Interviewer: The target is a protein-tyrosine-phosphatase from Phycisphaerae.

Target sequence: MAKTSVLFVCMGNICRSPAAESFFRKEVELAGLSTSFDIDSAGTGGWHKGAPPDSRMQEAAEKQGLYISGSARQVCKADFDHFDWIFCMDDDNYANLMSMGANPKSTFKLLPFTGHDSIEDVPDPYYGGEEGFNFVVRLIHEASKKLLNKLT

Starting 92-residue minibinder: ESFEGPNAKVRIMSKRKNGLPKLNIFMDLFGRLGFISVKGISEEDKEEFLRDLKKIIDDYAENKLSEEEFKRKLEELKEKFKDKAKISIYHD

Structure prediction before any mutation:
Amino acid sequence: MAKTSVLFVCMGNICRSPAAESFFRKEVELAGLSTSFDIDSAGTGGWHKGAPPDSRMQEAAEKQGLYISGSARQVCKADFDHFDWIFCMDDDNYANLMSMGANPKSTFKLLPFTGHDSIEDVPDPYYGGEEGFNFVVRLIHEASKKLLNKLT
Amino acid sequence: ESFEGPNAKVRIMSKRKNGLPKLNIFMDLFGRLGFISVKGISEEDKEEFLRDLKKIIDDYAENKLSEEEFKRKLEELKEKFKDKAKISIYHD
């Protein structure tokens, strides 16, 4: 059975992209579609290889009844052949993916793709304090719900 | 960089892109989340924008503005700077 393969990409793969992966996976599970999707995340940088999600991002997610899992890895060229859809968080992610050879016909910024009119980038929460992590968790969760509707 | 009052926490992240300031402003006002992005603003206009924003937030946090008046003042601030920066506003 053919699966729809989805990759979420940010810079470090410890905050935004593991959240998007985890939240989208949960929406897919709640919809009864787990066997229809292959879901992963990666970073444009490799600094955090093997690291779990950032604990501050985890804490913000848990306060909103959400959970983030993952082990950080860097995006590679094989990902561009494997994944039907690549969703990145901001313009810098997109530029890096293009420079690495990602296909522009299958690579999108998450927020514009999911119809968010007032905000085009998921901001990097790393230095944004509790307010930043809380905002970004909520934003990605809203996008993950809309994304499932767009891909089904 | 932050504003903080009894009912407000505001965190301002500033960096430079293409030689101009870029601001990401995260807000928690009475427990409601907000975000403002400012791109392509000059240093002089940035200083004025932040002063005007601070006054709006302080007035709201001190219950001098209704929620409707607060949202209206944010849109007026965005309009004031429309030719000087790309501004995006998100709030509950």

Designer: Every structure and every effect on binding here is computed, not measured.

Interviewer: Take M13I/Y90Q. The binder's Met13 rests on target Tyr127 and Gly128, while its Tyr90 touches target Phe135 and hydrogen-bonds to Glu142. Does this help or hurt?

Designer: It helps greatly in the prediction and becomes the reference, our running best. Ile13 keeps target Tyr127, and binder Ser88 gains target Ile119. Gln90 keeps target Phe135 and hydrogen-bonds to His116 and Ser118. Its flexible amide may suit that polar loop, though both replacements could contribute.

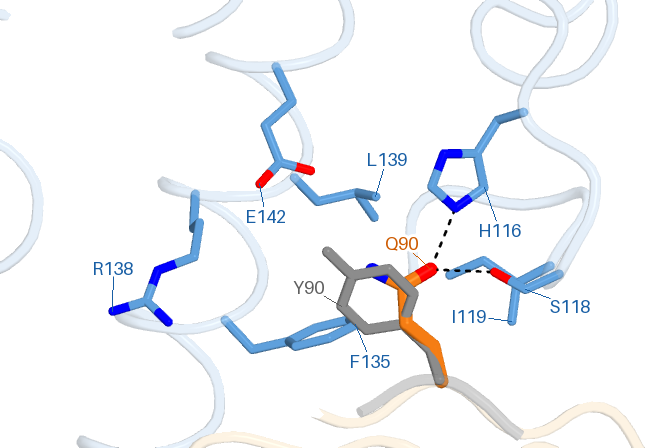
Y90Q near target His116, Ser118, Phe135 and Glu142, with the old side chain gray, the new one orange and target residues blue. These views use one predicted model apiece and draw its polar contacts as dashes; the discussion ignores those that don't recur across predictions.

Interviewer: In K9N/R11K, Lys9 grazes target Glu130 and Glu131, and Arg11 touches Gly128 and salt-bridges Glu131. Does the variant gain or lose affinity?

Designer: It loses predicted affinity. Asn9 touches target Glu131, and Lys11 and Ile13 touch Gly128, but the salt bridge disappears. Weaker polar pairing with this acidic patch is a plausible cause.

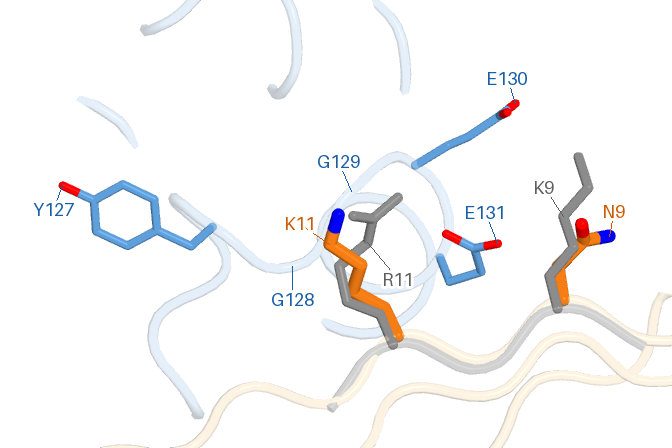
K9N/R11K near target Gly128, Glu130 and Glu131.

Interviewer: Is the binder improved by F26L/I89V? Phe26 lies against target Pro123, Gly128, Glu131, Gly132 and Phe135; Ile89 just brushes Ser118 and Ile119.

Designer: It appears not; predicted binding worsens sharply, with no reliable placement on the target. Glycines leave room for a flat ring to lie close, and leucine may fill that space poorly.

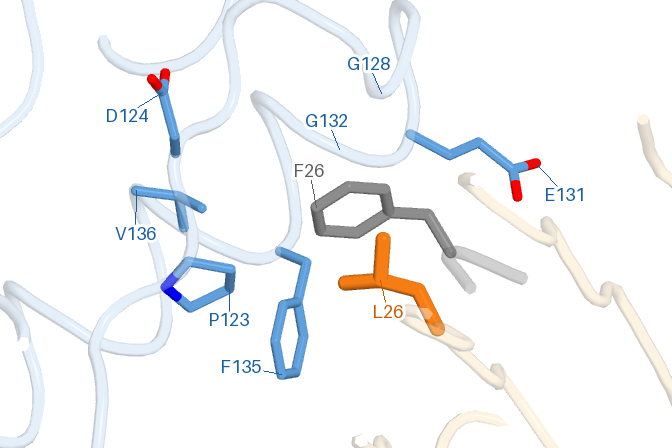
F26L near target Pro123, Gly132 and Phe135.

Interviewer: F26Y/D28E changes the same ring, plus Asp28, a strand residue skimming target Glu131. Describe the change in predicted affinity.

Designer: It falls steeply, and the binding arrangement becomes uncertain. Tyrosine's hydroxyl may not fit, or the longer Glu28 may be repelled by target Glu131.

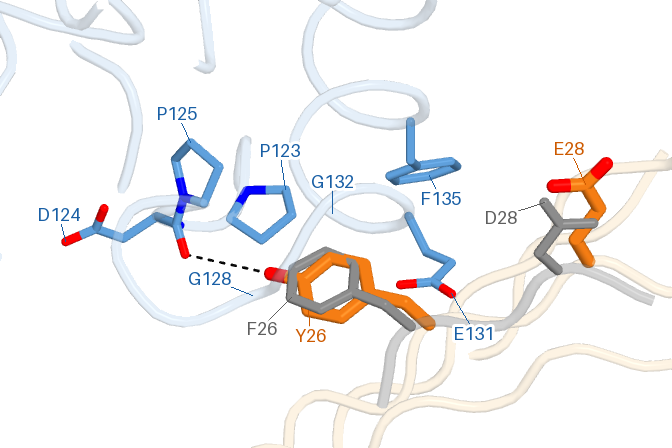
F26Y/D28E near target Pro123, Glu131 and Phe135.

Interviewer: R11S/D92Q replaces Arg11, salt-bridged to target Glu131, and the binder's terminal Asp92, salt-bridged to target Arg138. Which direction does affinity move?

Designer: Upward, as modelled, making this the reference. Ser11 hydrogen-bonds to the target's Gly129 backbone and, through both side chain and backbone, to Glu131. Gln92 touches target Arg138 and Phe135, hydrogen-bonding to the latter's backbone. Contact with target Gly128 passes from Phe26 to Ile13. Close hydrogen bonds may outweigh exposed salt bridges, which compete with water.

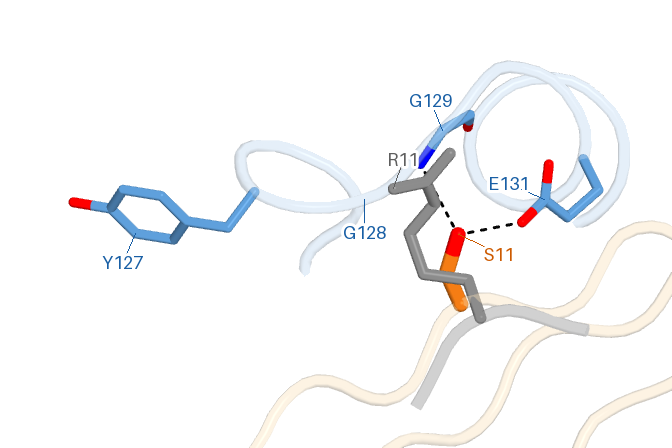
R11S near target Gly129 and Glu131.

Interviewer: Would K9R/S88A be worth keeping? Lys9 now salt-bridges target Glu130, and Ser88 only grazes Ser118 and Ile119.

Designer: Yes, predicted binding improves, and this becomes the reference. Arg9 lies against target Glu131 and salt-bridges it, while Ala88 nestles against Ile119. Arginine's broad charged group suits a carboxylate, and alanine suits a greasy neighbor, so either could be responsible.

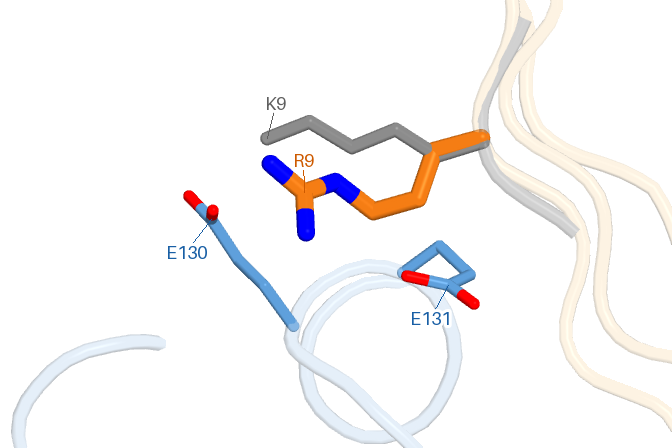
K9R near target Glu130 and Glu131.

Interviewer: In F35Y/E75L, Phe35 sits against target Ile119, Pro123 and Phe135, while Glu75, on a helix, has no lasting target contact. Help or hurt?

Designer: It hurts badly in the prediction. Tyr35 keeps the same neighbors and Leu75 stays off the interface, so the contacts don't explain it. A hydroxyl may be unwelcome on that hydrophobic patch.

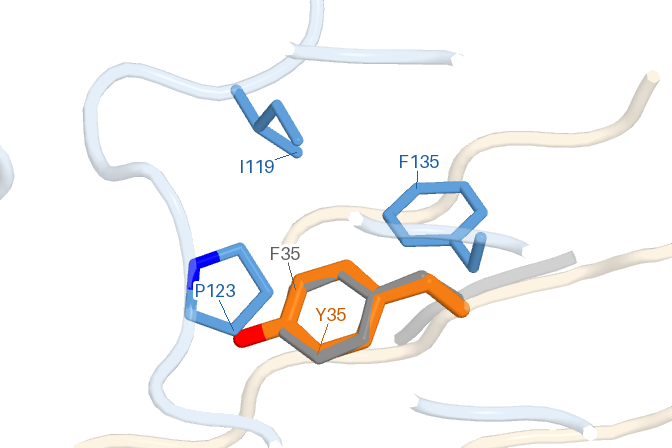
F35Y near target Ile119, Pro123 and Phe135.

Interviewer: G34L/K39L changes one strand, where Gly34 brushes target Phe135 and Lys39 salt-bridges Asp121. Is affinity gained or lost?

Designer: Much predicted affinity is lost. Leu34 adds no real contact, and Leu39 cannot pair with the acid. Lys17 also loses its salt bridge to target Asp92, while Arg9 and Leu33 lose packing against Glu131. The lost charge or the added bulk may loosen the wider interface.

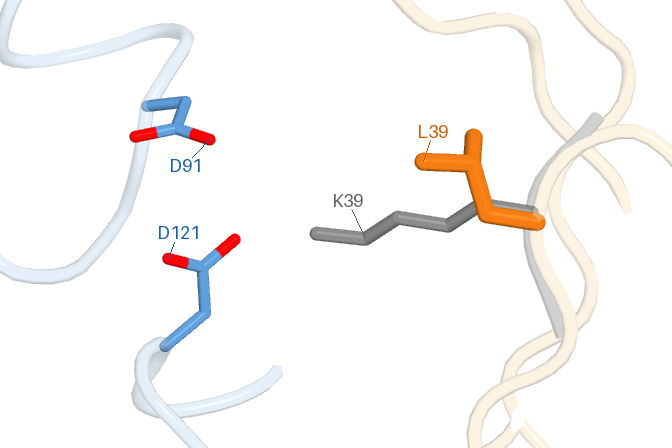
K39L near target Asp91 and Asp121.

Interviewer: Does M27K/A88H improve the binder? Met27 skims target Glu131, and Ala88 rests on Ile119.

Designer: Apparently not; predicted binding is far worse, without a dependable docking position. Histidine may be too large beside target Ile119, or Lys27 may disturb the binder's sheet.

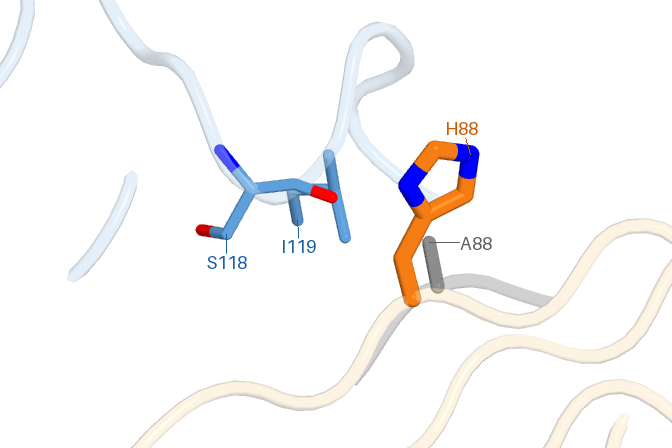
A88H near target Ser118 and Ile119, laid onto the reference's pose.

Interviewer: With K15S/F35W, Lys15 starts salt-bridged to target Asp92, and Phe35 on the Ile119, Pro123 and Phe135 patch. How does predicted affinity change?

Designer: It drops heavily. Ser15 loses its partner. Trp35 keeps the patch, but Ala88 leaves target Ile119 and Gln90 loses its hydrogen bond to Ser118. The larger ring may push the neighboring strand away, compounding the lost charge.

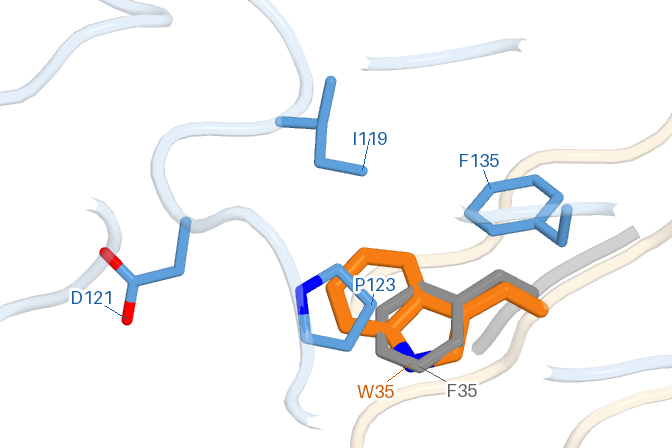
F35W near target Ile119, Pro123 and Phe135.

Interviewer: F26K/Q92R replaces the ring over target Pro123 and Gly132 and the amide beside Phe135 and Arg138. Which way does affinity go?

Designer: Far downward in the prediction, and the complex is unresolved. Lys26 would bury a charge, and Arg92 would face the like-charged target Arg138; either could be costly.

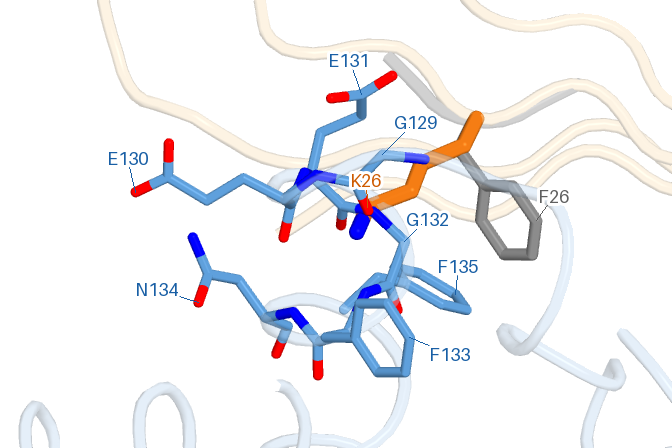
F26K near target Glu131, Gly132 and Phe135, laid onto the reference's pose.

Interviewer: Is V10I/F35Q worth adopting? Val10 grazes target Glu131, and Phe35 covers the hydrophobic patch around Pro123.

Designer: No, predicted binding declines severely, with no trustworthy pose. Ile10 is a conservative change, so I suspect polar Gln35 is a poor substitute for the ring.

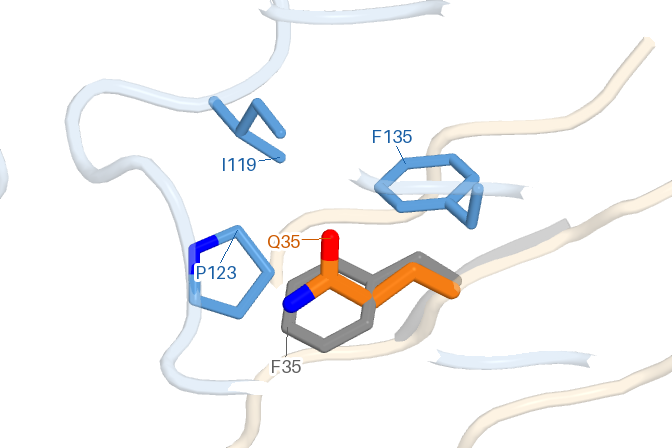
F35Q near target Ile119, Pro123 and Phe135, laid onto the reference's pose.

Interviewer: In K86N/A88L, Lys86 is only just in reach of target Glu120, and Ala88 touches Ile119. Does it help or hurt?

Designer: It is predicted to hurt greatly, leaving the binder's position uncertain. Leucine is hydrophobic like alanine, so size may be the problem, although losing Lys86's charge could matter too.

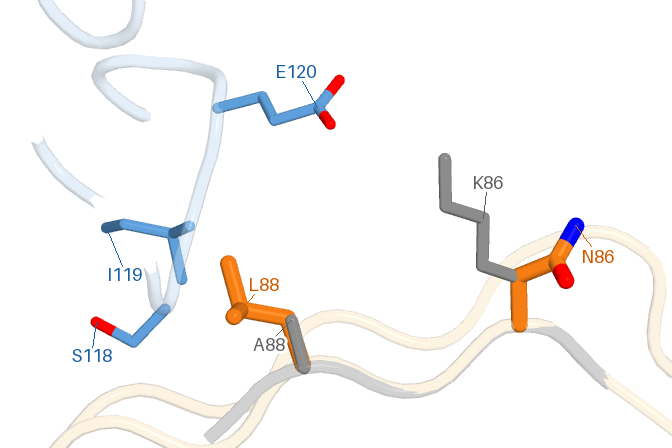
K86N/A88L near target Ser118, Ile119 and Glu120, laid onto the reference's pose.

Interviewer: M27N/A88K revisits Met27, at the fringe of target Glu131, and Ala88, against Ile119. Does it gain or lose affinity?

Designer: It loses a great deal, by prediction, and finds no convincing placement. Every larger residue at 88 fares this way, suggesting tight space, though each comes with another replacement.

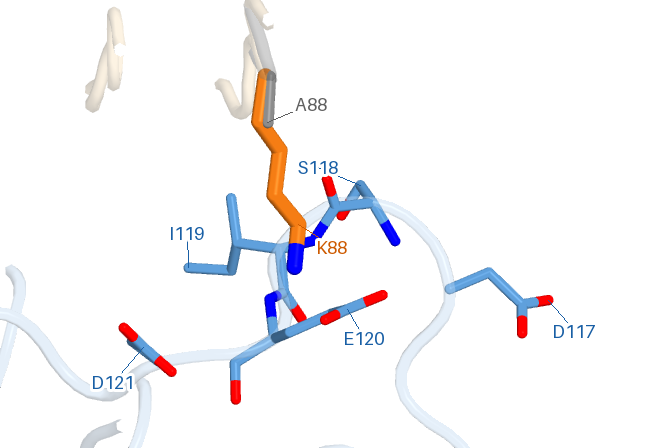
A88K near target Ile119, Glu120 and Asp121, laid onto the reference's pose.

Interviewer: Is V10N/S11H an improvement? Val10 brushes target Glu131, and Ser11 hydrogen-bonds to Gly129 and Glu131.

Designer: It appears not; predicted binding is much worse, and the binder shifts. Asn10 makes no lasting contact, and His11 merely grazes target Gly128. Lys17 loses target Asp92, and Leu33 loses Glu131. Serine's hydrogen bonds probably help hold the alignment, though asparagine may also weaken the strand.

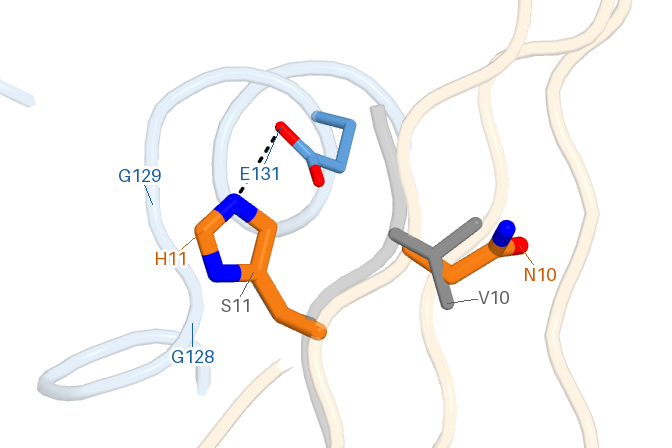
V10N/S11H near target Gly128, Gly129 and Glu131.

Interviewer: F35I/Q92I changes Phe35, on target Ile119, Pro123 and Phe135, and Gln92, bonded to the Phe135 backbone. What happens to predicted affinity?

Designer: It plunges, and no binding mode is clear. Isoleucine lacks the flat face of a ring at 35 and the hydrogen-bonding amide at 92, so hydrophobicity alone seems insufficient.

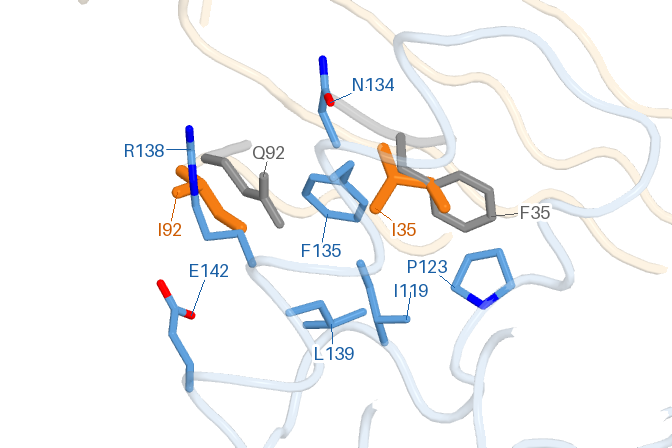
F35I/Q92I near target Ile119, Pro123, Phe135 and Arg138.

Interviewer: In R9Q/Q90M, Arg9 salt-bridges target Glu131, while Gln90 hydrogen-bonds to Ser118 and touches Ile119 and Phe135. Where does affinity move?

Designer: Steeply downward, as computed. Gln9 still touches target Glu131, and Met90 lies against His116, Ile119, Phe135 and Leu139. That packing apparently cannot replace the salt bridge and hydrogen bond.

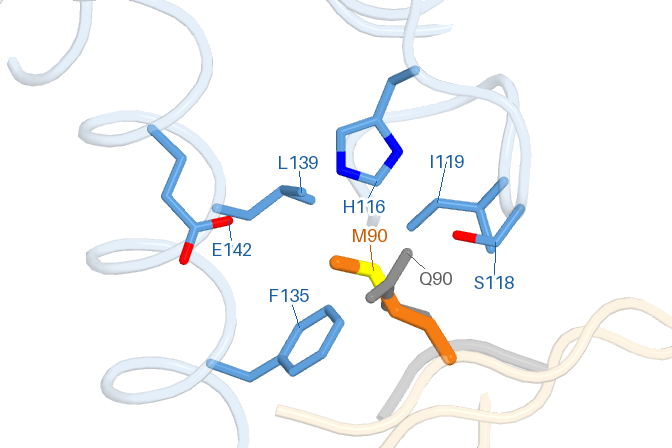
Q90M near target His116, Ser118, Phe135 and Leu139.

Interviewer: Which design comes out best?

Designer: The one carrying K9R/R11S/M13I/S88A/Y90Q/D92Q. It has a confidently modelled interface and is predicted to bind far better than the start.

Final sequence: ESFEGPNARVSIISKRKNGLPKLNIFMDLFGRLGFISVKGISEEDKEEFLRDLKKIIDDYAENKLSEEEFKRKLEELKEKFKDKAKIAIQHQ

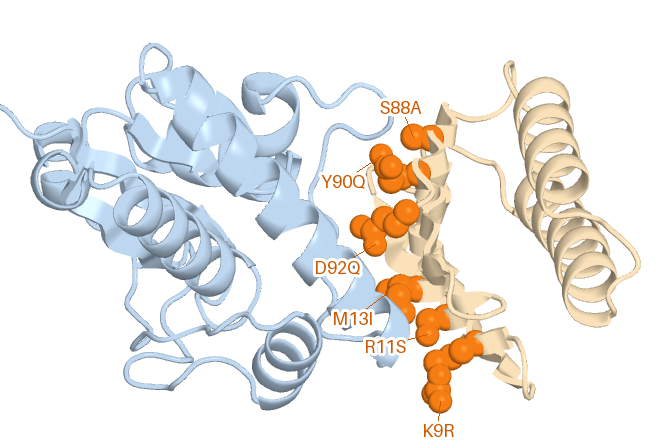
The final complex, with the target pale blue, the binder pale orange and side chains that differ from the start as orange spheres.

Interviewer: What does this target want from a binder?

Designer: Replacements come in pairs, so individual preferences are inferences. The predictions favor phenylalanines at binder positions 26 and 35, covering the target surface around Ile119, Pro123, Gly132 and Phe135. Beside them, Leu33 rests on target Phe135, Ile13 on Tyr127 and Gly128, and a small Ala88 on Ile119.

Around that core, they favor hydrogen-bonding side chains: Ser11 for target Gly129 and Glu131, Gln90 for Ser118, and Gln92 for the Phe135 backbone. Positive charges meet the target's acids, with Arg9 at Glu131, Lys15 and Lys17 at Asp92, and Lys39 at Asp121.

They argue against replacing either phenylalanine, even with another aromatic, enlarging position 88, or trading these polar partners for hydrophobic bulk.